Biochemist: The target is a BadM/Rrf2 family transcriptional regulator from the PVC group.

Target sequence: MFKYGKTAQNAISAMSYLAKVYDGGETKISSKEIAEERQLPQTLVAKLLVTLSQAGLVDGARGPNGGYWLAKAPKDIVLYDIVRLFEKGGSGAMCPFGPDWCGNGEPCPLHDQLVELDGNLMSFLERTSLAVFEIGSQAEAGSGDSACYI

Starting minibinder: NPPRLSRAEFRATIAAIQRLLDAGNFDEAFDLLFRFLDLLDEEEEQEEEGEEEEEEEEMLEEAEELAFELFSRLREHQ

Modelled complex:
Amino acid sequence: MFKYGKTAQNAISAMSYLAKVYDGGETKISSKEIAEERQLPQTLVAKLLVTLSQAGLVDGARGPNGGYWLAKAPKDIVLYDIVRLFEKGGSGAMCPFGPDWCGNGEPCPLHDQLVELDGNLMSFLERTSLAVFEIGSQAEAGSGDSACYI
Amino acid sequence: NPPRLSRAEFRATIAAIQRLLDAGNFDEAFDLLFRFLDLLDEEEEQEEEGEEEEEEEEMLEEAEELAFELFSRLREHQ
Repeated sequence: MFKYGKTAQNAISAMSYLAKVYDGGETKISSKEIAEERQLPQTLVAKLLVTLSQAGLVDGARGPNGGYWLAKAPKDIVLYDIVRLFEKGGSGAMCPFGPDWCGNGEPCPLHDQLVELDGNLMSFLERTSLAVFEIGSQAEAGSGDSACYI
Repeated sequence: NPPRLSRAEFRATIAAIQRLLDAGNFDEAFDLLFRFLDLLDEEEEQEEEGEEEEEEEEMLEEAEELAFELFSRLREHQ
């Protein structure tokens, strides 16, 4: 089964907290606060945020009120923007026979199903933005009975 | 177990990152900063006393201050 790795999962987790508290970059969030809120080691969080900043997804400022913030609004950052920084395998990584096997000109029975599954994952990653983590987006009850949340 | 970073090694690394930033070698500064953070992350397993944890927090704070300067420089460069 495909999945993005632990590093990408941890990066999404850290980014989700920055999205949750996003206010246009006015509030800077320390790596310590992110680590505490997402139960990650602080040094790991700092490593992830450095990579995310290199990609233009995170900013930071020094000083007593310094810290990190999202460089773009949560709605403008999709999960794939994060995943692709830590996962190089793309669709080829899911093939049980490796990318070169299908190059013999005859597709295996699994190829079409794995391509479809990978396409569904890619569609999800490309359409799902960090806006889903903003506080306002989670405050209302879901459809149906009043206890349901989204 | 590999030895912990000494304060001298820490200071030398911070100075090296700062020199790379001053020279405009942002990719190299980024790589050295990341490797330094990676070393700090590895030392977490050897941490057993509060004084060692406090020293690691100081090192992390200084590394993050350099990261923030790097972020600012990269933004201006682009």

None of these binders was made or assayed; all structures and outcomes are predictions.

What does F68T do in the first round?

Structural biologist: Binder F68 lies against target G60, A61, R62, G67 and Y68. The substitution is disfavored by the calculation. No reliable pose emerges, perhaps because threonine cannot cover that glycine-rich patch as a flat ring does.

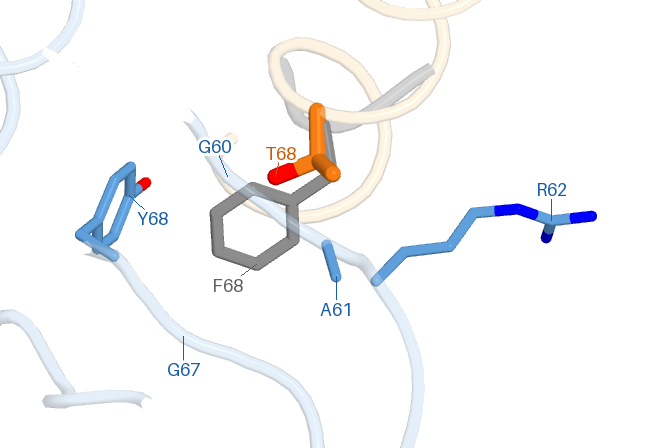
F68T beside target R62 and Y68, with the old side chain gray, the new one orange and target residues blue. The close-ups each come from a single predicted structure, whose polar contacts are dashed; some don't hold up in repeat predictions, and the text doesn't count them.

Biochemist: What about F71M?

Structural biologist: Binder F71 touches target V50, S53, G60 and Y68. The variant outperforms the start in silico and becomes the current lead. Methionine trades V50 for target D59 and keeps the rest; its flexible chain may follow this surface more easily.

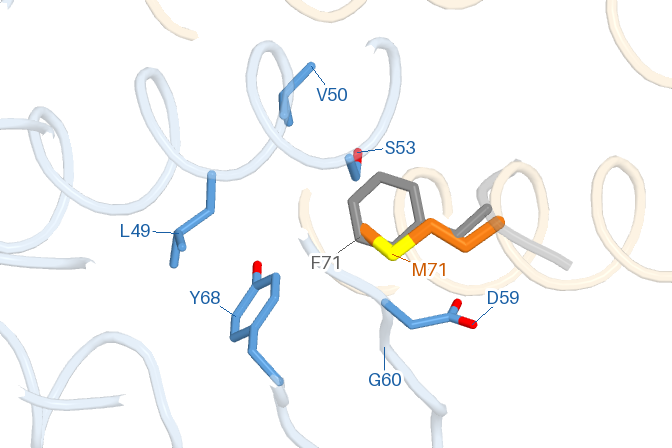
F71M among target V50, S53, D59, G60 and Y68.

Biochemist: And F30H on that background?

Structural biologist: Binder F30 rests on target V50 and Q54. Histidine underperforms in silico. The binder cannot be placed with confidence, possibly because a smaller, more polar ring is a poor partner for valine.

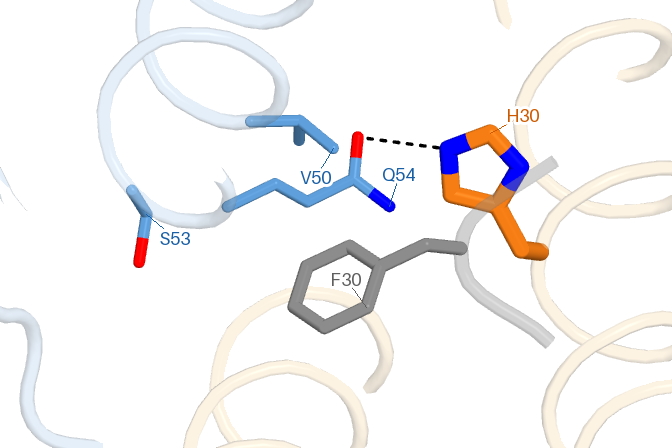
F30H near target V50, S53 and Q54.

Biochemist: How does L33F/L37K fare?

Structural biologist: Binder L33 grazes target V50, while L37 meets target A46, K47 and V50. The pair is strongly disfavored by the calculation and has no dependable pose. Lysine might repel target K47, or phenylalanine might crowd the interface; this round cannot separate them.

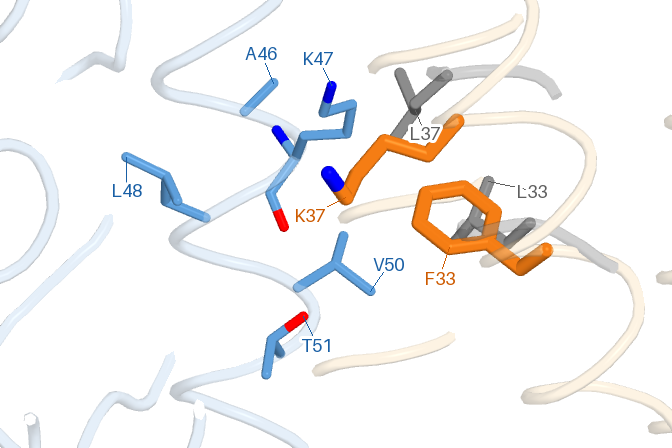
L33F/L37K laid onto the earlier pose, near target A46, K47 and V50.

Biochemist: What happens with D41L/L60F?

Structural biologist: Binder D41 touches target T43 and L44 and forms a salt bridge with K47; binder L60 meets target Q42 and T43. This pair outperforms the current lead in silico by a wide margin, and both substitutions are kept. L41 retains T43 and L44 without the salt bridge, and F60 also reaches target A46. Better nonpolar packing along this target helix is plausible, though neither substitution can take sole credit.

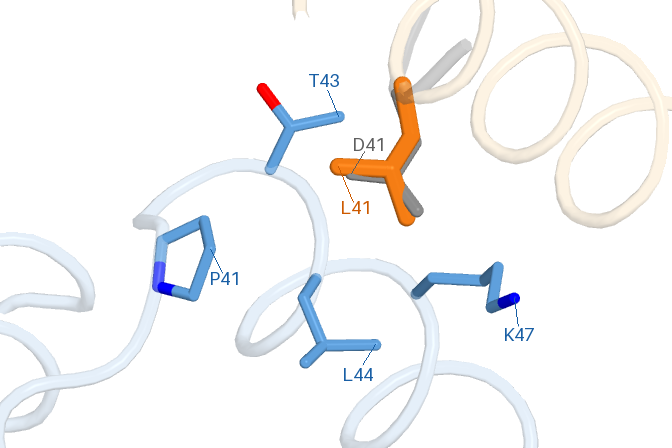
D41L beside target P41, T43, L44 and K47.

Biochemist: And L37V/A67V?

Structural biologist: Binder L37 sits against target A46 and K47, and binder A67 just brushes target V50. The variant underperforms badly in silico, with no trustworthy pose. Valine branches near the backbone and suits helices less well, which could matter at either site.

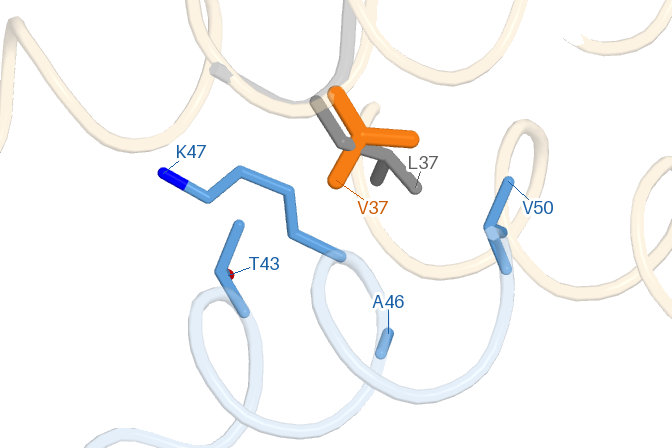
L37V superimposed on the earlier pose, near target T43, A46, K47 and V50.

Biochemist: What about L37M alone?

Structural biologist: This replaces the same leucine on target A46 and K47, and the calculation disfavors it. Methionine keeps both contacts and adds target V50, while binder L40 leaves target T43. That loss, or the cost of ordering a flexible chain, may outweigh the gain.

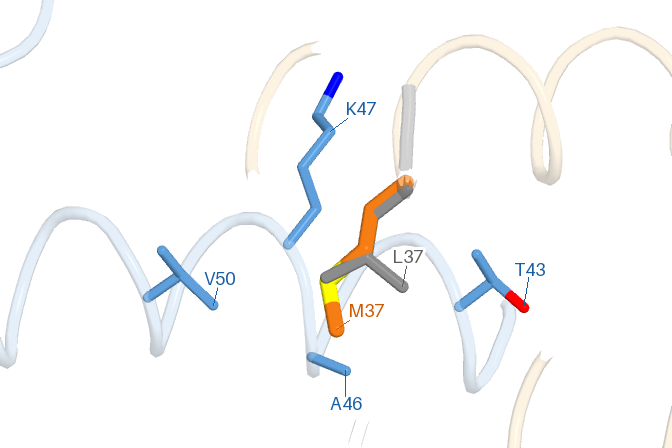
L37M facing target T43, A46, K47 and V50.

Biochemist: How about L37W/E44L?

Structural biologist: Besides L37 on target A46 and K47, this changes binder E44, which touches and hydrogen-bonds to target T43. The combination is heavily disfavored by the calculation. Tryptophan bonds to the T43 backbone and meets A46 and V50, but leaves K47. Binder L44 touches T43 without a hydrogen bond. Binder L33, D38 and L40 lose packing while F34 gains some, suggesting that the bulky ring shifts the helix, though the missing bond may also matter.

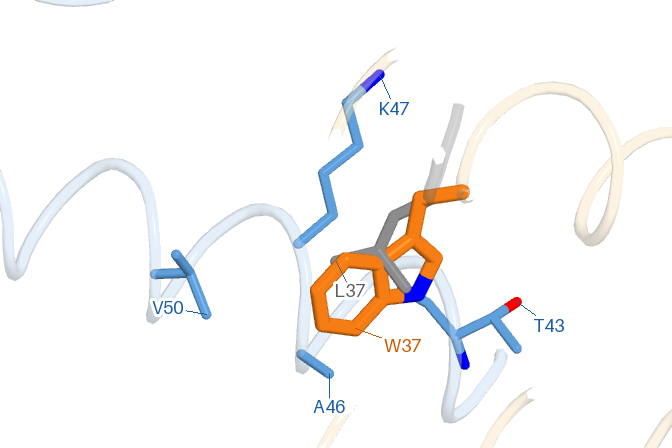
L37W alongside target T43, A46, K47 and V50.

Biochemist: What does F68W do?

Structural biologist: Binder F68 still covers target G60, A61, R62, G67 and Y68. In silico, tryptophan greatly underperforms. It hydrogen-bonds to target Y68 but packs only against that residue and R62, and binder R75 loses its bond to the target G60 backbone. The larger ring probably cannot settle into the patch.

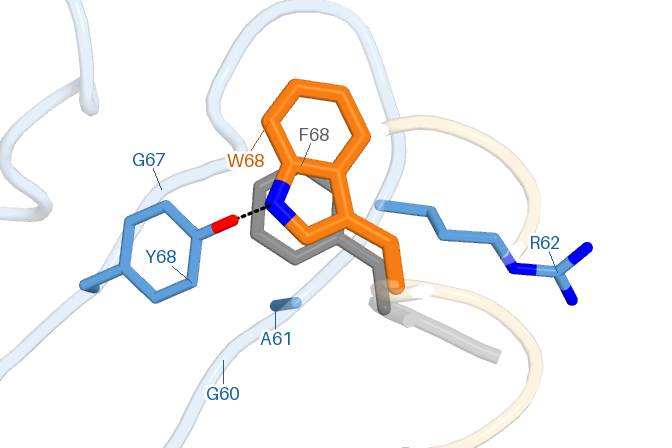
F68W with target G60, A61, R62, G67 and Y68.

Biochemist: And the round with M71L/S72N?

Structural biologist: Binder M71 contacts target S53, D59, G60 and Y68, whereas S72 has no lasting target partner. The calculation strongly disfavors the pair. L71 touches only target S53 and Q54, and N72 still finds no partner. Branched leucine may lack the reach to the target strands, although asparagine could also weaken the binder helix.

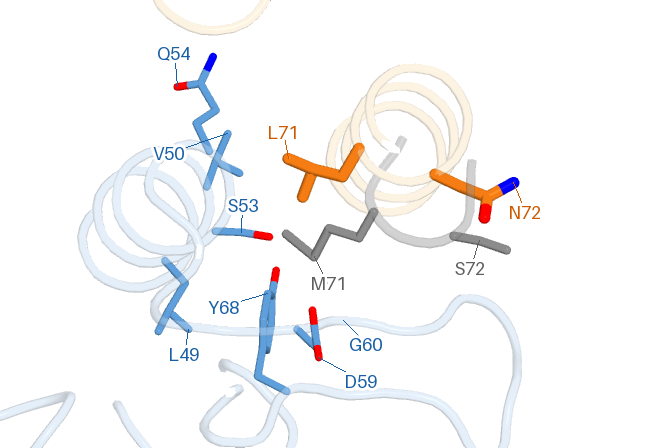
M71L/S72N near target S53, Q54, D59, G60 and Y68.

Biochemist: What comes of F30N/E64D?

Structural biologist: Binder F30 leans on target V50 and Q54; binder E64 hydrogen-bonds to target S31 and Y68 and lies against the latter. Together the substitutions underperform severely in silico, leaving the pose uncertain. Asparagine removes an aromatic surface and aspartate may be too short for those bonds, so either could be responsible.

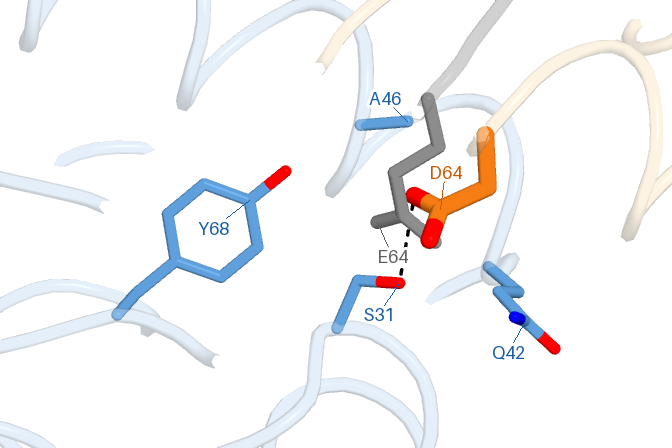
E64D near target S31, Q42, A46 and Y68.

Biochemist: How does L41A/F60W compare?

Structural biologist: Binder L41 meets target T43 and L44, and F60 meets target Q42, T43 and A46. This variant is sharply disfavored by the calculation. Without a reliable pose, I can only suggest that alanine leaves a gap or tryptophan overfills its site.

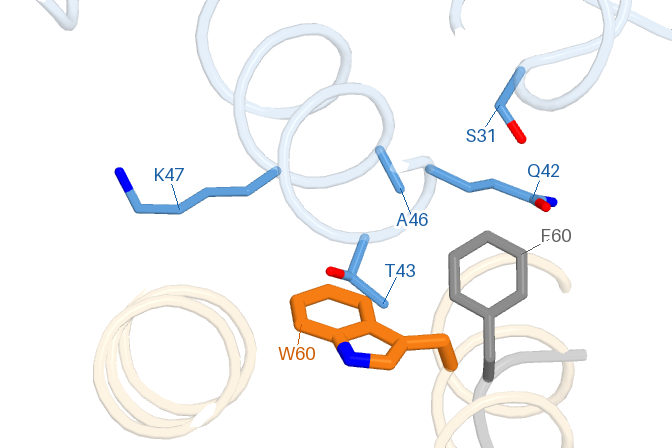
F60W beside target Q42, T43 and A46.

Biochemist: What about L33V?

Structural biologist: Binder L33 rests against target V50. Valine is neither favored nor disfavored by the calculation, so the current lead stays. It only skims V50, suggesting that this contact contributes little.

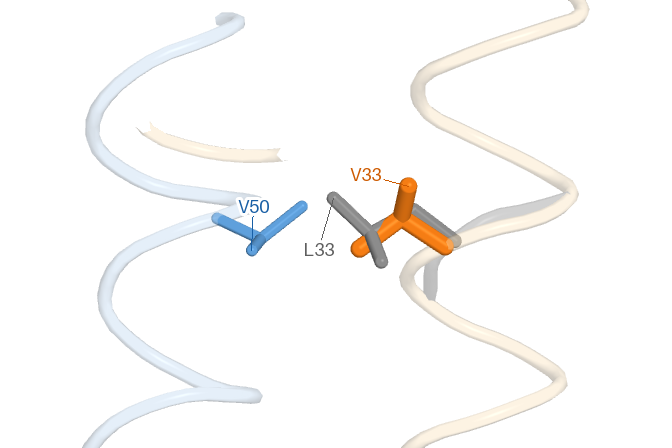
L33V opposite target V50.

Biochemist: And F34M?

Structural biologist: Binder F34 lies along target K47. The variant performs about level with the current lead in silico and is not carried forward. Methionine keeps K47 and adds target V50, but gains and losses elsewhere, including binder L37 leaving target A46, may even things out.

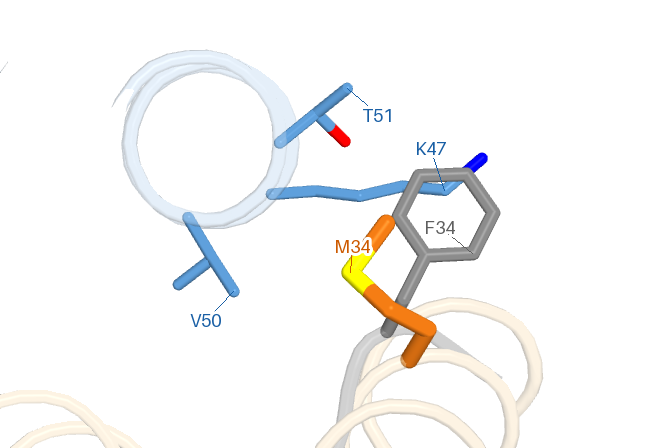
F34M near target K47, V50 and T51.

Biochemist: What happens with F68A?

Structural biologist: This removes the binder ring spanning target G60, A61, R62, G67 and Y68. It underperforms in silico by a large margin. Alanine touches only A61 and R62, and a new bond from binder E65 to the target G63 backbone apparently cannot compensate. Together with threonine and tryptophan, this suggests a patch matched to phenylalanine's size and shape.

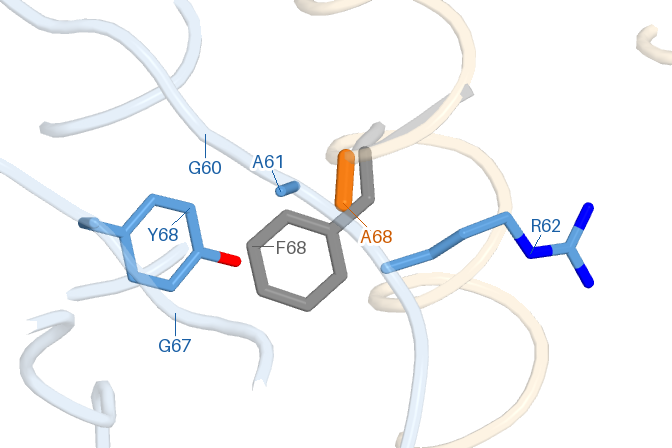
F68A amid target G60, A61, R62, G67 and Y68.

Biochemist: How does L37F/E44Q fare?

Structural biologist: Binder L37 contacts target A46 and K47, and E44 touches and hydrogen-bonds to target T43. The pair is favored by the calculation and becomes the current lead. F37 spans target T43, A46, K47 and V50, while Q44 keeps the hydrogen bond without a charge. A rigid ring of moderate size may fill this site well, but its effect is not isolated from glutamine's.

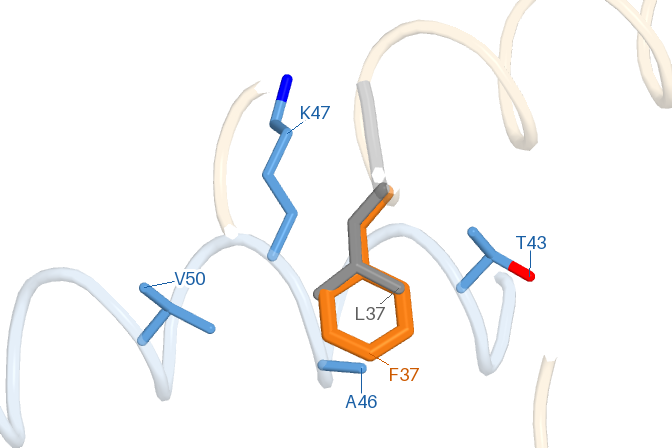
L37F against target T43, A46, K47 and V50.

Biochemist: Which design is best overall?

Structural biologist: The one carrying L37F/D41L/E44Q/L60F/F71M. It far outperforms the start in silico, and its interface is confidently predicted.

Final sequence: NPPRLSRAEFRATIAAIQRLLDAGNFDEAFDLLFRFFDLLLEEQEQEEEGEEEEEEEEMFEEAEELAFELMSRLREHQ

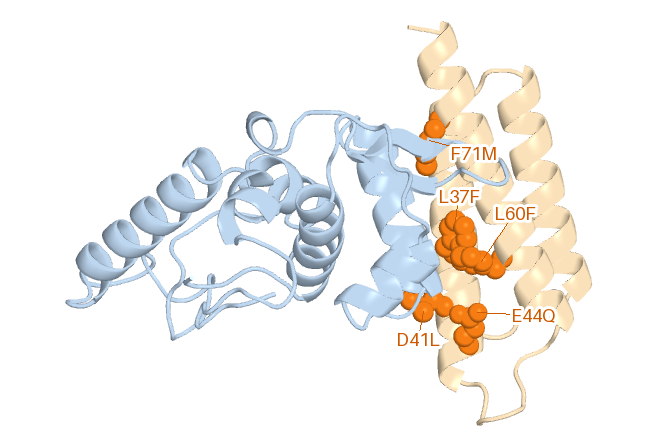
The final complex, with the target pale blue, the binder pale orange and side chains differing from the start as orange spheres.

Biochemist: So what does this target want from a binder?

Structural biologist: The predictions favor two binder helices presenting closely fitted nonpolar side chains. Binder F37, L41 and F60 cover the target helix from Q42 to V50, although each arrived in a paired substitution, and F30 continues along it to S53 and Q54. Against the target strands, the preference is for phenylalanine at binder position 68 and flexible methionine at 71.

Polar contacts border this core in the model: binder Q44 with target T43, binder E64 with target S31 and Y68, and salt bridges from binder D38 and R75 to target K47 and D59, respectively. Binder positions 33 and 34 tolerate the nonpolar alternatives tried.

The predictions argue against shrinking or enlarging binder F68, making position 30 polar, or placing methionine at 37. Paired substitutions also cast doubt on lysine, valine or tryptophan at 37, alanine at 41, tryptophan at 60, aspartate at 64 and leucine at 71. Overall, they favor side chains that match the local shape and preserve their neighbors' contacts.